User: The target is a toxin from Hyphomicrobiales.

Target sequence: MRFDGYQLTPLAEADLEEIWVYTLNEWSLEQANSYINNVIDAFEGLRDGSKRDRPTDIRSGYLKYAVGSHVIYFWEDANSLIVVRILHGRMDVGRYL

Starting nanobody sequence: QVQLVESGGGVVQPGRSLRLSCAASGFTSDLDVMGWYRQAPGKQRELVAYILVFINAIRYADSVKGRFTISRDNSKNTMYLQMNSLKPEDTAVYYCARSNLSEPSKQYWGQGTQVTVSS

This is the structural model for those sequences.
Amino acid sequence: MRFDGYQLTPLAEADLEEIWVYTLNEWSLEQANSYINNVIDAFEGLRDGSKRDRPTDIRSGYLKYAVGSHVIYFWEDANSLIVVRILHGRMDVGRYL
Amino acid sequence: QVQLVESGGGVVQPGRSLRLSCAASGFTSDLDVMGWYRQAPGKQRELVAYILVFINAIRYADSVKGRFTISRDNSKNTMYLQMNSLKPEDTAVYYCARSNLSEPSKQYWGQGTQVTVSS
């Protein structure tokens, strides 16, 4: 068990909702639910250590993990995983972190 | 197995209010997606409001923002739609719906409740 728990920042929550809404509108409710479930599974996999992250070049202390077409950006605070943003893989990360 | 039962529909004058209820049997989960849809005669069913429980995100269709409020009572496993300042354009059959992110192909629908706004 790598972290005791995980939390999302308000920006990460907004990112997750935006992804769900976009996928719902462009594809289907089933695909939106499935995609978001995969992102949430990634949070738990990162928390328990079954999924391996990578350091970022953007800012010291940030870690990242790719899921689907998005990248989860997070860091550790008091043995908790803090999800900071969930950004599309083609976005300019420096602009949004 | 999830069953959904709507109630609270009726006939009201423009400007009045109604409160719809959606009672669910079965589990409440943080992975639930709960919502209200409506379908007017000759139109496609449209999303009115939803709750994405995992992040407690609540969103409304533009046509109902500021007038409708979605909420839930976990102790009663019930979702509500408070509909204020009703307009004739709100006339439709209203359906509650529930899905779960971990079972994305399964959607549950209520039987619908009629809301009629007319003078």
């Amino acid at each position: 068990m790598r972290f005791d728990g995980y939390q999302l920042t308000p920006l990460a929550e907004a990112d997750l909702e935006e992804i769900w809404v976009y996928t719902l509108n462009e594809w289907s409710l089933e695909q939106a639910n499935s995609y978001i479930n995969n992102v949430i599974d990634a949070f738990e996999g990162l928390r328990d250590g079954s999924k391996r992250d990578r350091p970022t070049d953007i800012r010291s202390g940030y870690l990242k993990y790719a899921v689907g077409s998005h990248v989860i950006y997070f860091w550790e605070d008091a043995n908790s995983l803090i999800v900071v943003r969930i950004l599309h893989g083609r976005m300019d990360v420096g602009r949004y972190l | 197995q999830v069953q959904l039962v709507e109630s609270g529909g009726g006939v009201v004058q423009p400007g009045r209010s109604l409160r719809l209820s959606c009672a669910a049997s079965g589990f409440t989960s943080d992975l639930d997606v709960m919502g209200w849809y409506r379908q007017a005669p000759g139109k496609q069913r449209e999303l009115v409001a939803y709750i994405l429980v995992f992040i407690n995100a609540i969103r409304y269709a533009d046509s109902v923002k500021g007038r409708f409020t979605i909420s839930r009572d976990n102790s009663k496993n019930t979702m509500y739609l408070q509909m204020n300042s009703l307009k004739p354009e709100d006339t439709a059959v209203y359906y509650c719906a529930r899905s779960n992110l971990s079972e994305p192909s399964k959607q549950y629908w209520g039987q619908g409740t009629q809301v009629t706004v007319s003078s």

Model: All structures and binding effects here are computational predictions, with no experimental measurements behind them.

User: What happens with the binder substitutions Phe54 to Tyr and Gln107 to Ile, numbering sequentially along each chain?

Model: This mutant outperforms the start in silico, and both substitutions carry forward. In CDR2, Tyr54 keeps the ring's packing against target Leu16, Ile40 and Phe43, loses Leu8, and hydrogen-bonds to Tyr6. In CDR3, Gln107 only grazes target Leu29, whereas isoleucine rests against Leu29 and Glu30. Either the added hydroxyl or the nonpolar packing could explain the gain.

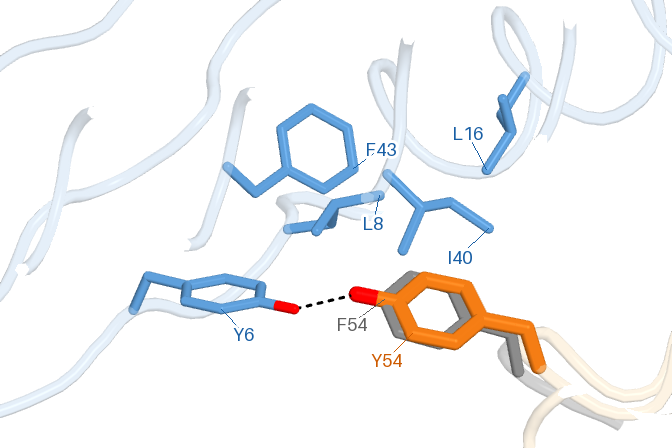
Phe54 to Tyr, old side chain gray and new orange, with target Tyr6, Leu16, Ile40 and Phe43 in blue. Throughout, dashed lines are the polar contacts of just the one model drawn; the text goes by what most predictions agree on, which may be fewer bonds.

User: What about Asp32 to Leu?

Model: It underperforms the best design so far by a wide margin in silico. This CDR1 position gains contact with target Asn33 and Ile36, but binder Ala57 and Arg59 lose target Trp20. The new packing may come at the expense of the fit elsewhere.

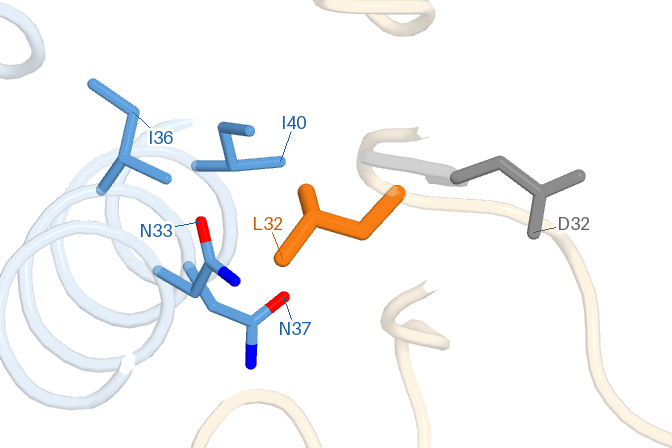
Asp32 to Leu, with target Asn33, Ile36, Asn37 and Ile40.

User: And Val33 to Ser?

Model: The mutant outperforms in silico and becomes the best design so far. In CDR1, valine's packing on target Trp20 gives way to a hydrogen bond from serine to target Asn33. A small hydroxyl plausibly suits that neighboring amide.

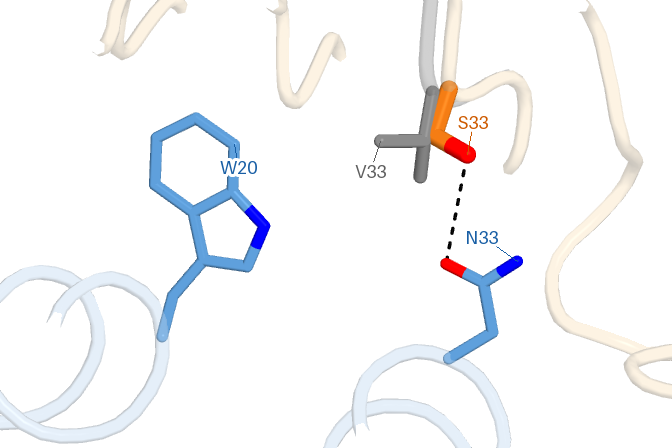
Val33 to Ser, beside target Trp20 and Asn33.

User: How does Leu101 to Thr fare?

Model: It underperforms badly in silico. In CDR3, leucine lies against target Asn33 and Asn37, while the shorter threonine hardly reaches Asn37. Binder Ser99 also loses its hydrogen bond to target Asn33, suggesting that leucine helps seat the loop.

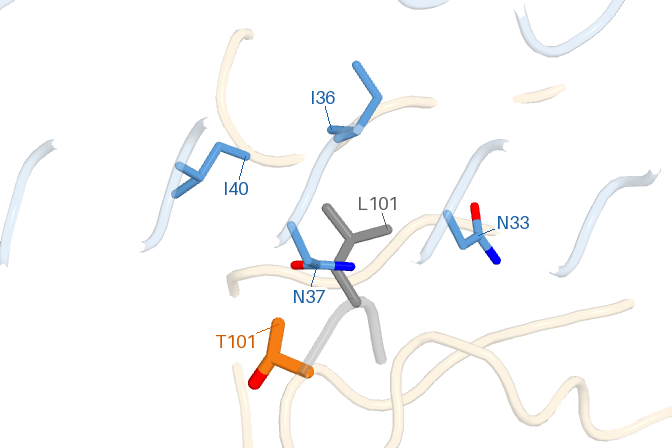
Leu101 to Thr, with target Asn33, Ile36, Asn37 and Ile40.

User: What does Ser105 to Asn do?

Model: In silico it roughly matches the best design so far and is not kept. Both small polar side chains merely brush target Glu30 from CDR3, so little changes.

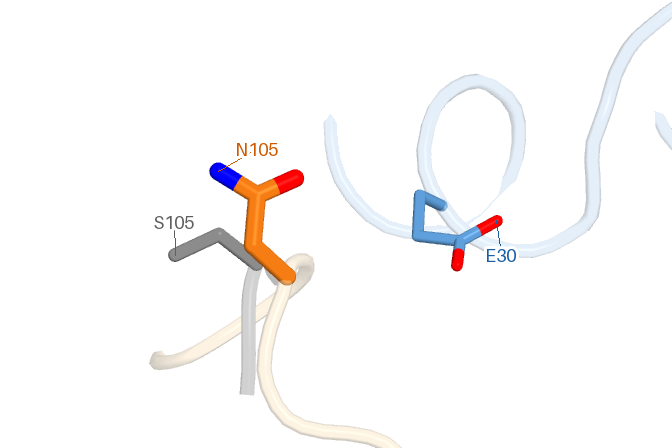
Ser105 to Asn, near target Glu30.

User: And Tyr50 to Arg with Ser105 to Glu?

Model: This pair greatly underperforms in silico. Tyr50 in CDR2 ordinarily contacts target Trp20 and Leu29, but the mutant cannot be placed reliably, so its contacts are unknown. Arginine may suit that hydrophobic patch poorly, and glutamate may repel target Glu30.

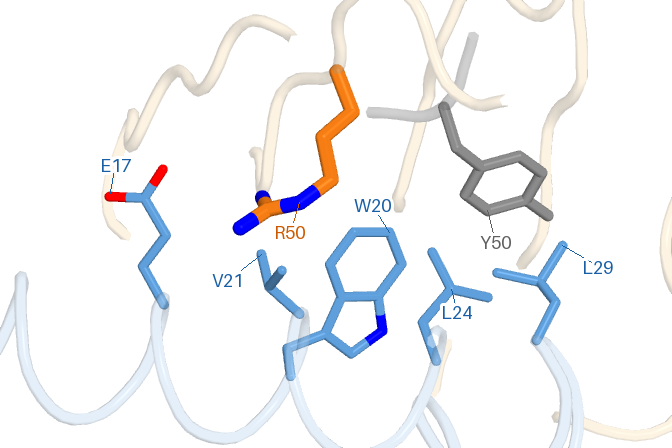
Tyr50 to Arg, with target Glu17, Trp20, Leu24 and Leu29.

User: What about Arg59 to Leu with Ser105 to Thr?

Model: Together they outperform the best design so far in silico, and both are kept. Leu59 in CDR2 gives up arginine's hydrogen bond to target Asn25 but still covers Trp20, Val21 and Leu24, a nonpolar surface that probably prefers an uncharged partner. Thr105 settles against target Glu30, and the backbone of binder Pro104 gains a hydrogen bond to target Asn33. Neither substitution can be credited alone.

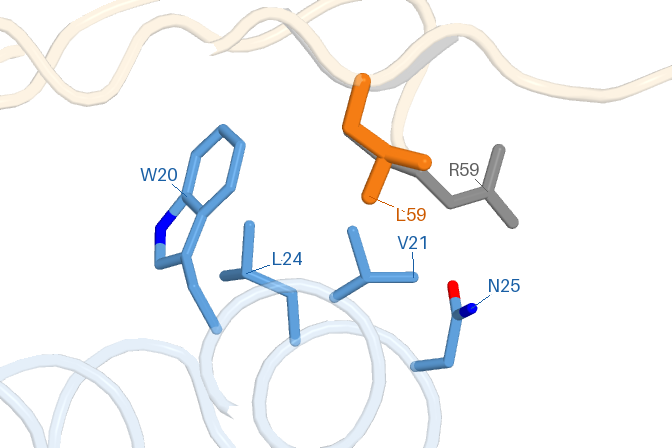
Arg59 to Leu, with target Trp20, Val21, Leu24 and Asn25.

User: How do Tyr54 to Ile and Ile58 to Lys fare?

Model: They underperform in silico. Ile54 keeps target Ile40 but loses Leu16, Phe43 and the hydrogen bond to Tyr6, apparently lacking the ring's reach. Binder position 58, also in CDR2, only skims the target with either side chain.

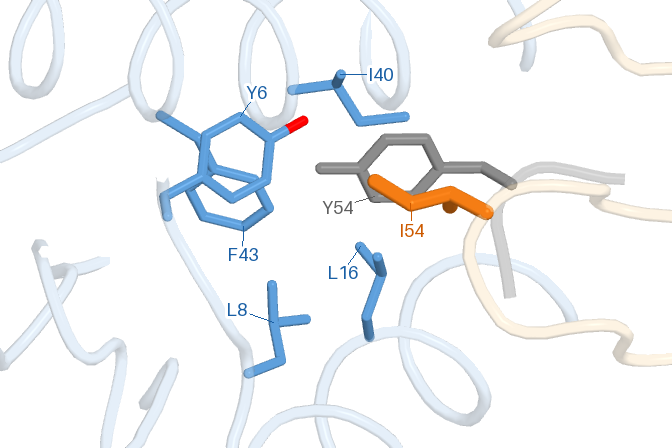
Tyr54 to Ile, with target Tyr6, Leu16, Ile40 and Phe43.

User: And Tyr54 to Ile with Ile55 to Val?

Model: That mutant also underperforms in silico. Ile54 again reaches only target Ile40, and the shorter Val55 keeps target Glu13 while losing Leu16 and Glu17. The shared loss of tyrosine is a likely cause, though neither mutant isolates it.

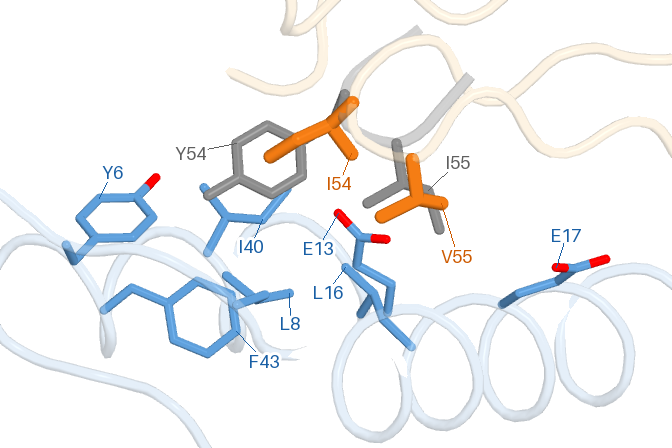
Tyr54 to Ile and Ile55 to Val, with target Tyr6, Glu13, Leu16, Glu17 and Ile40.

User: What happens with Leu101 to His?

Model: It underperforms severely in silico. No dependable binding arrangement emerges. The flat, more polar ring may be unable to reproduce leucine's fit against target Asn33 and Asn37.

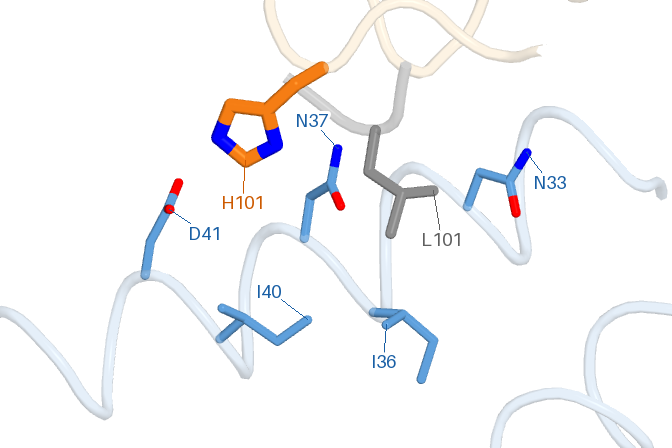
Leu101 to His, with target Asn33, Ile36, Asn37, Ile40 and Asp41.

User: And Tyr54 to Lys with Leu101 to Val?

Model: In silico, this mutant underperforms by a large margin. Lys54 hydrogen-bonds to target Asn37 and retains Ile40, but leaves Tyr6, Leu16 and Phe43. Val101 has no lasting target contact. The new bond seemingly cannot make up for the packing lost in both loops.

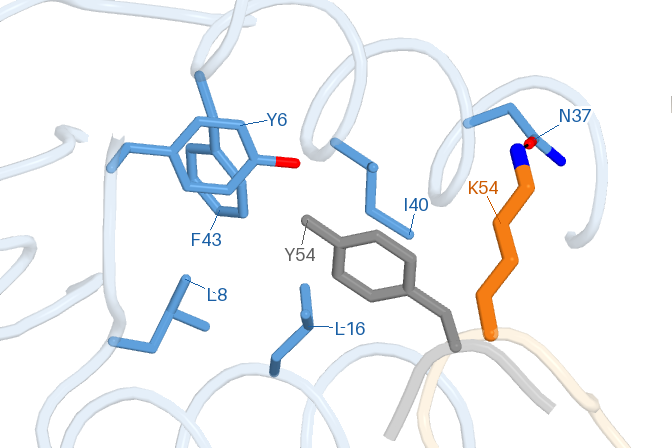
Tyr54 to Lys, with target Tyr6, Leu16, Asn37, Ile40 and Phe43.

User: What about Pro104 to Asn and Ile107 to Asn?

Model: The pair underperforms heavily in silico. Asn107 keeps target Leu29 and Glu30 and adds a hydrogen bond to Asn33. Asn104, however, loses proline's packing against target Asn33 and Ser34, along with the backbone hydrogen bond. Removing proline's rigid ring may also loosen CDR3.

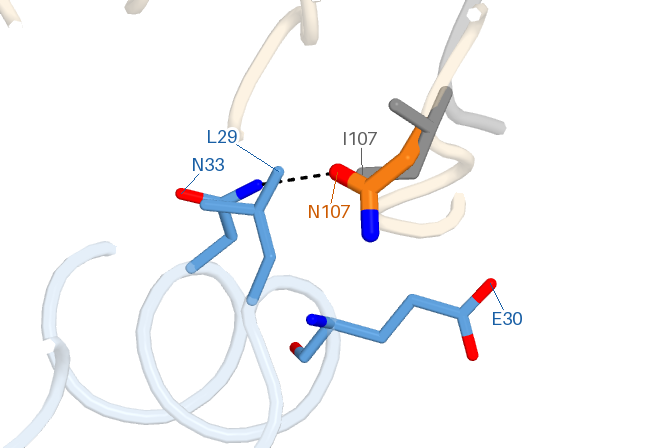
Ile107 to Asn, beside target Leu29, Glu30 and Asn33.

User: How about Leu31 to Ile with Ile55 to Met?

Model: It greatly underperforms in silico. In CDR1, Ile31 loses leucine's contact with target Ile40, while Met55 preserves contact with target Glu13, Leu16 and Glu17. Binder Thr105 also leaves target Glu30. Altered branching and flexibility may matter, but these modest changes do not fully explain so large a drop.

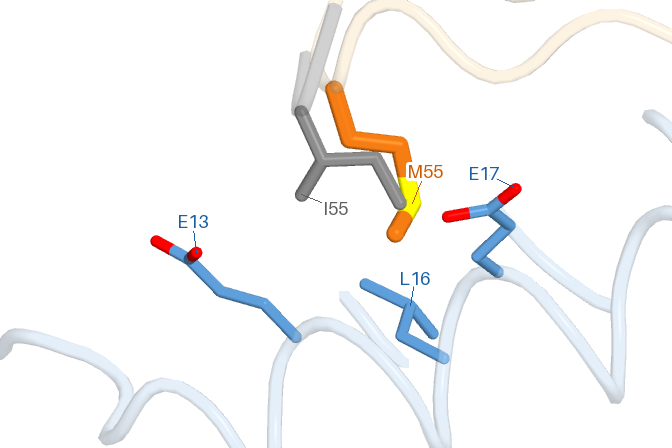
Ile55 to Met, with target Glu13, Leu16 and Glu17.

User: And Ser33 to Thr with Ala57 to Tyr?

Model: This mutant underperforms sharply in silico, and it sits differently on the target. Ala57 in CDR2 fits against target Glu17 and Trp20, whereas tyrosine meets Val21 instead. Binder Ser33, by now only grazing target Asn33, becomes a threonine grazing Glu17. Added bulk at either site may force the shift.

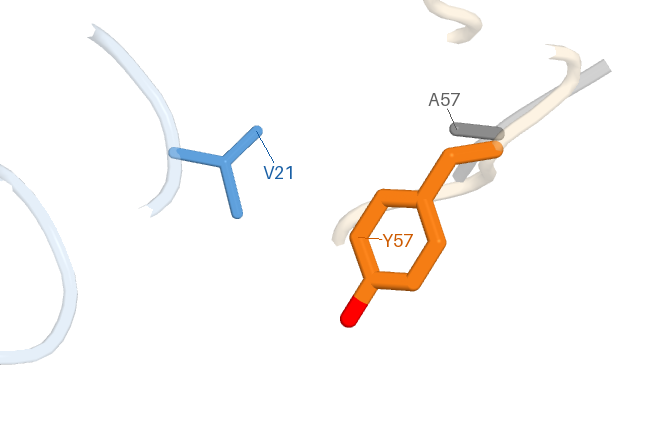
Ala57 to Tyr near target Val21, with the old binder laid onto the new pose.

User: What do Ile58 to Phe and Ile107 to Phe do?

Model: In silico they strongly underperform. Phe58 remains peripheral, and Phe107 keeps target Leu29 but loses Glu30. Binder Tyr37, Tyr50 and Tyr54 also lose target Leu29, Leu24 and Phe43, respectively, suggesting that the larger side chains disturb the wider fit.

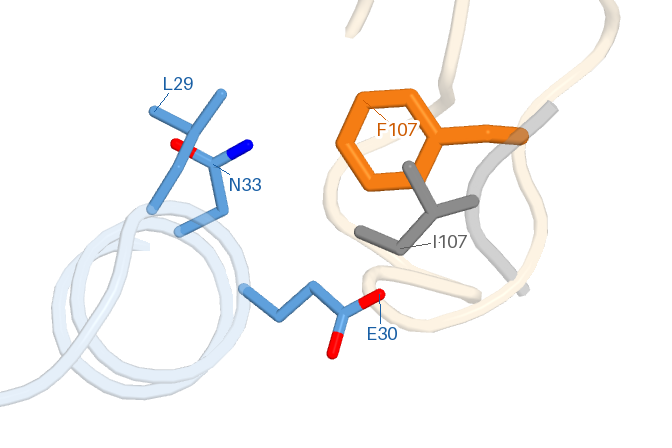
Ile107 to Phe, with target Leu29, Glu30 and Asn33.

User: And Leu52 to Tyr with Tyr54 to Glu?

Model: The mutant underperforms drastically in silico, and its position on the target is uncertain. Leu52 in CDR2 normally nestles against target Trp20 and Ile36, where tyrosine may be too large. Glu54 would bring a charge toward the hydrophobic target residues Leu16, Ile40 and Phe43.

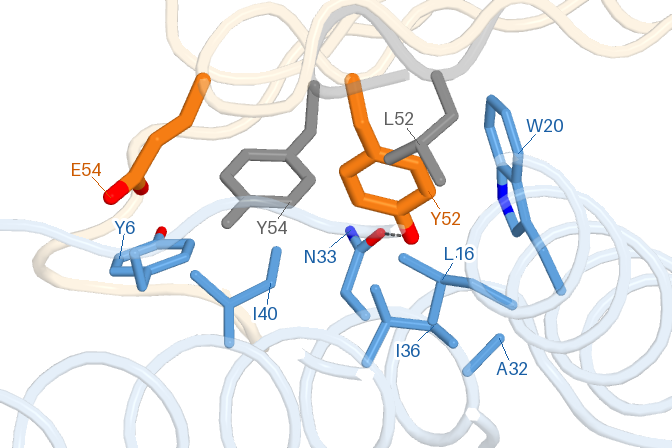
Leu52 to Tyr and Tyr54 to Glu, with target Tyr6, Leu16, Trp20, Ile36 and Ile40.

User: What about Ala57 to Leu with Leu101 to Gly?

Model: They underperform by a wide margin in silico, yielding no trustworthy complex. Leu57 may crowd target Glu17 and Trp20, while Gly101 removes the side chain that meets target Asn33 and Asn37 and may make CDR3 more flexible.

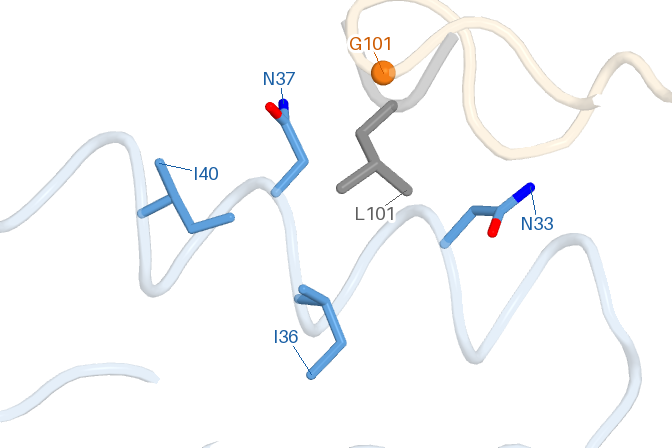
Leu101 to Gly, laid onto the earlier design's pose, with target Asn33, Ile36, Asn37 and Ile40.

User: Which design is best overall?

Model: It combines Val33 to Ser, Phe54 to Tyr, Arg59 to Leu, Ser105 to Thr and Gln107 to Ile. It far outperforms the start in silico, with a confidently predicted interface.

Final sequence: QVQLVESGGGVVQPGRSLRLSCAASGFTSDLDSMGWYRQAPGKQRELVAYILVYINAILYADSVKGRFTISRDNSKNTMYLQMNSLKPEDTAVYYCARSNLSEPTKIYWGQGTQVTVSS

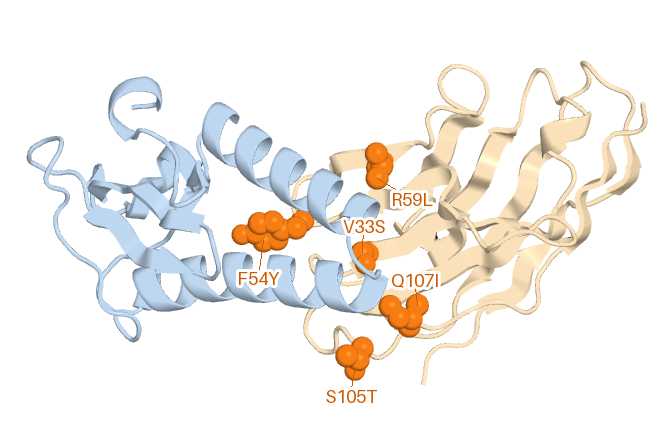
The final complex, target pale blue and binder pale orange, with side chains that differ from the start as orange spheres.

User: What does this target want from a binder?

Model: The predictions favor closely fitted, largely nonpolar packing from CDR2. Binder Tyr50, Leu52, a small Ala57 and Leu59 surround target Trp20, while Ile55 spans target Glu13, Leu16 and Glu17. Tyr54 offers a ring to target Leu16, Ile40 and Phe43 and a hydrogen bond to Tyr6.

In CDR1, they favor Leu31 against target Ile40 and a small polar Ser33. In CDR3, they favor Ser99, a full-length Leu101 and a rigid Pro104 around target Asn33, with Thr105 beside target Glu30 and an aliphatic Ile107 against target Leu29.

They disfavor shortening Leu101 or replacing it with histidine, removing the ring at binder position 54, and placing leucine at 32. Charge at 50 or 54 and extra bulk at 52, 57 or 107 also look unfavorable, though that evidence comes from paired substitutions. A new contact appears to help only when the surrounding fit largely survives.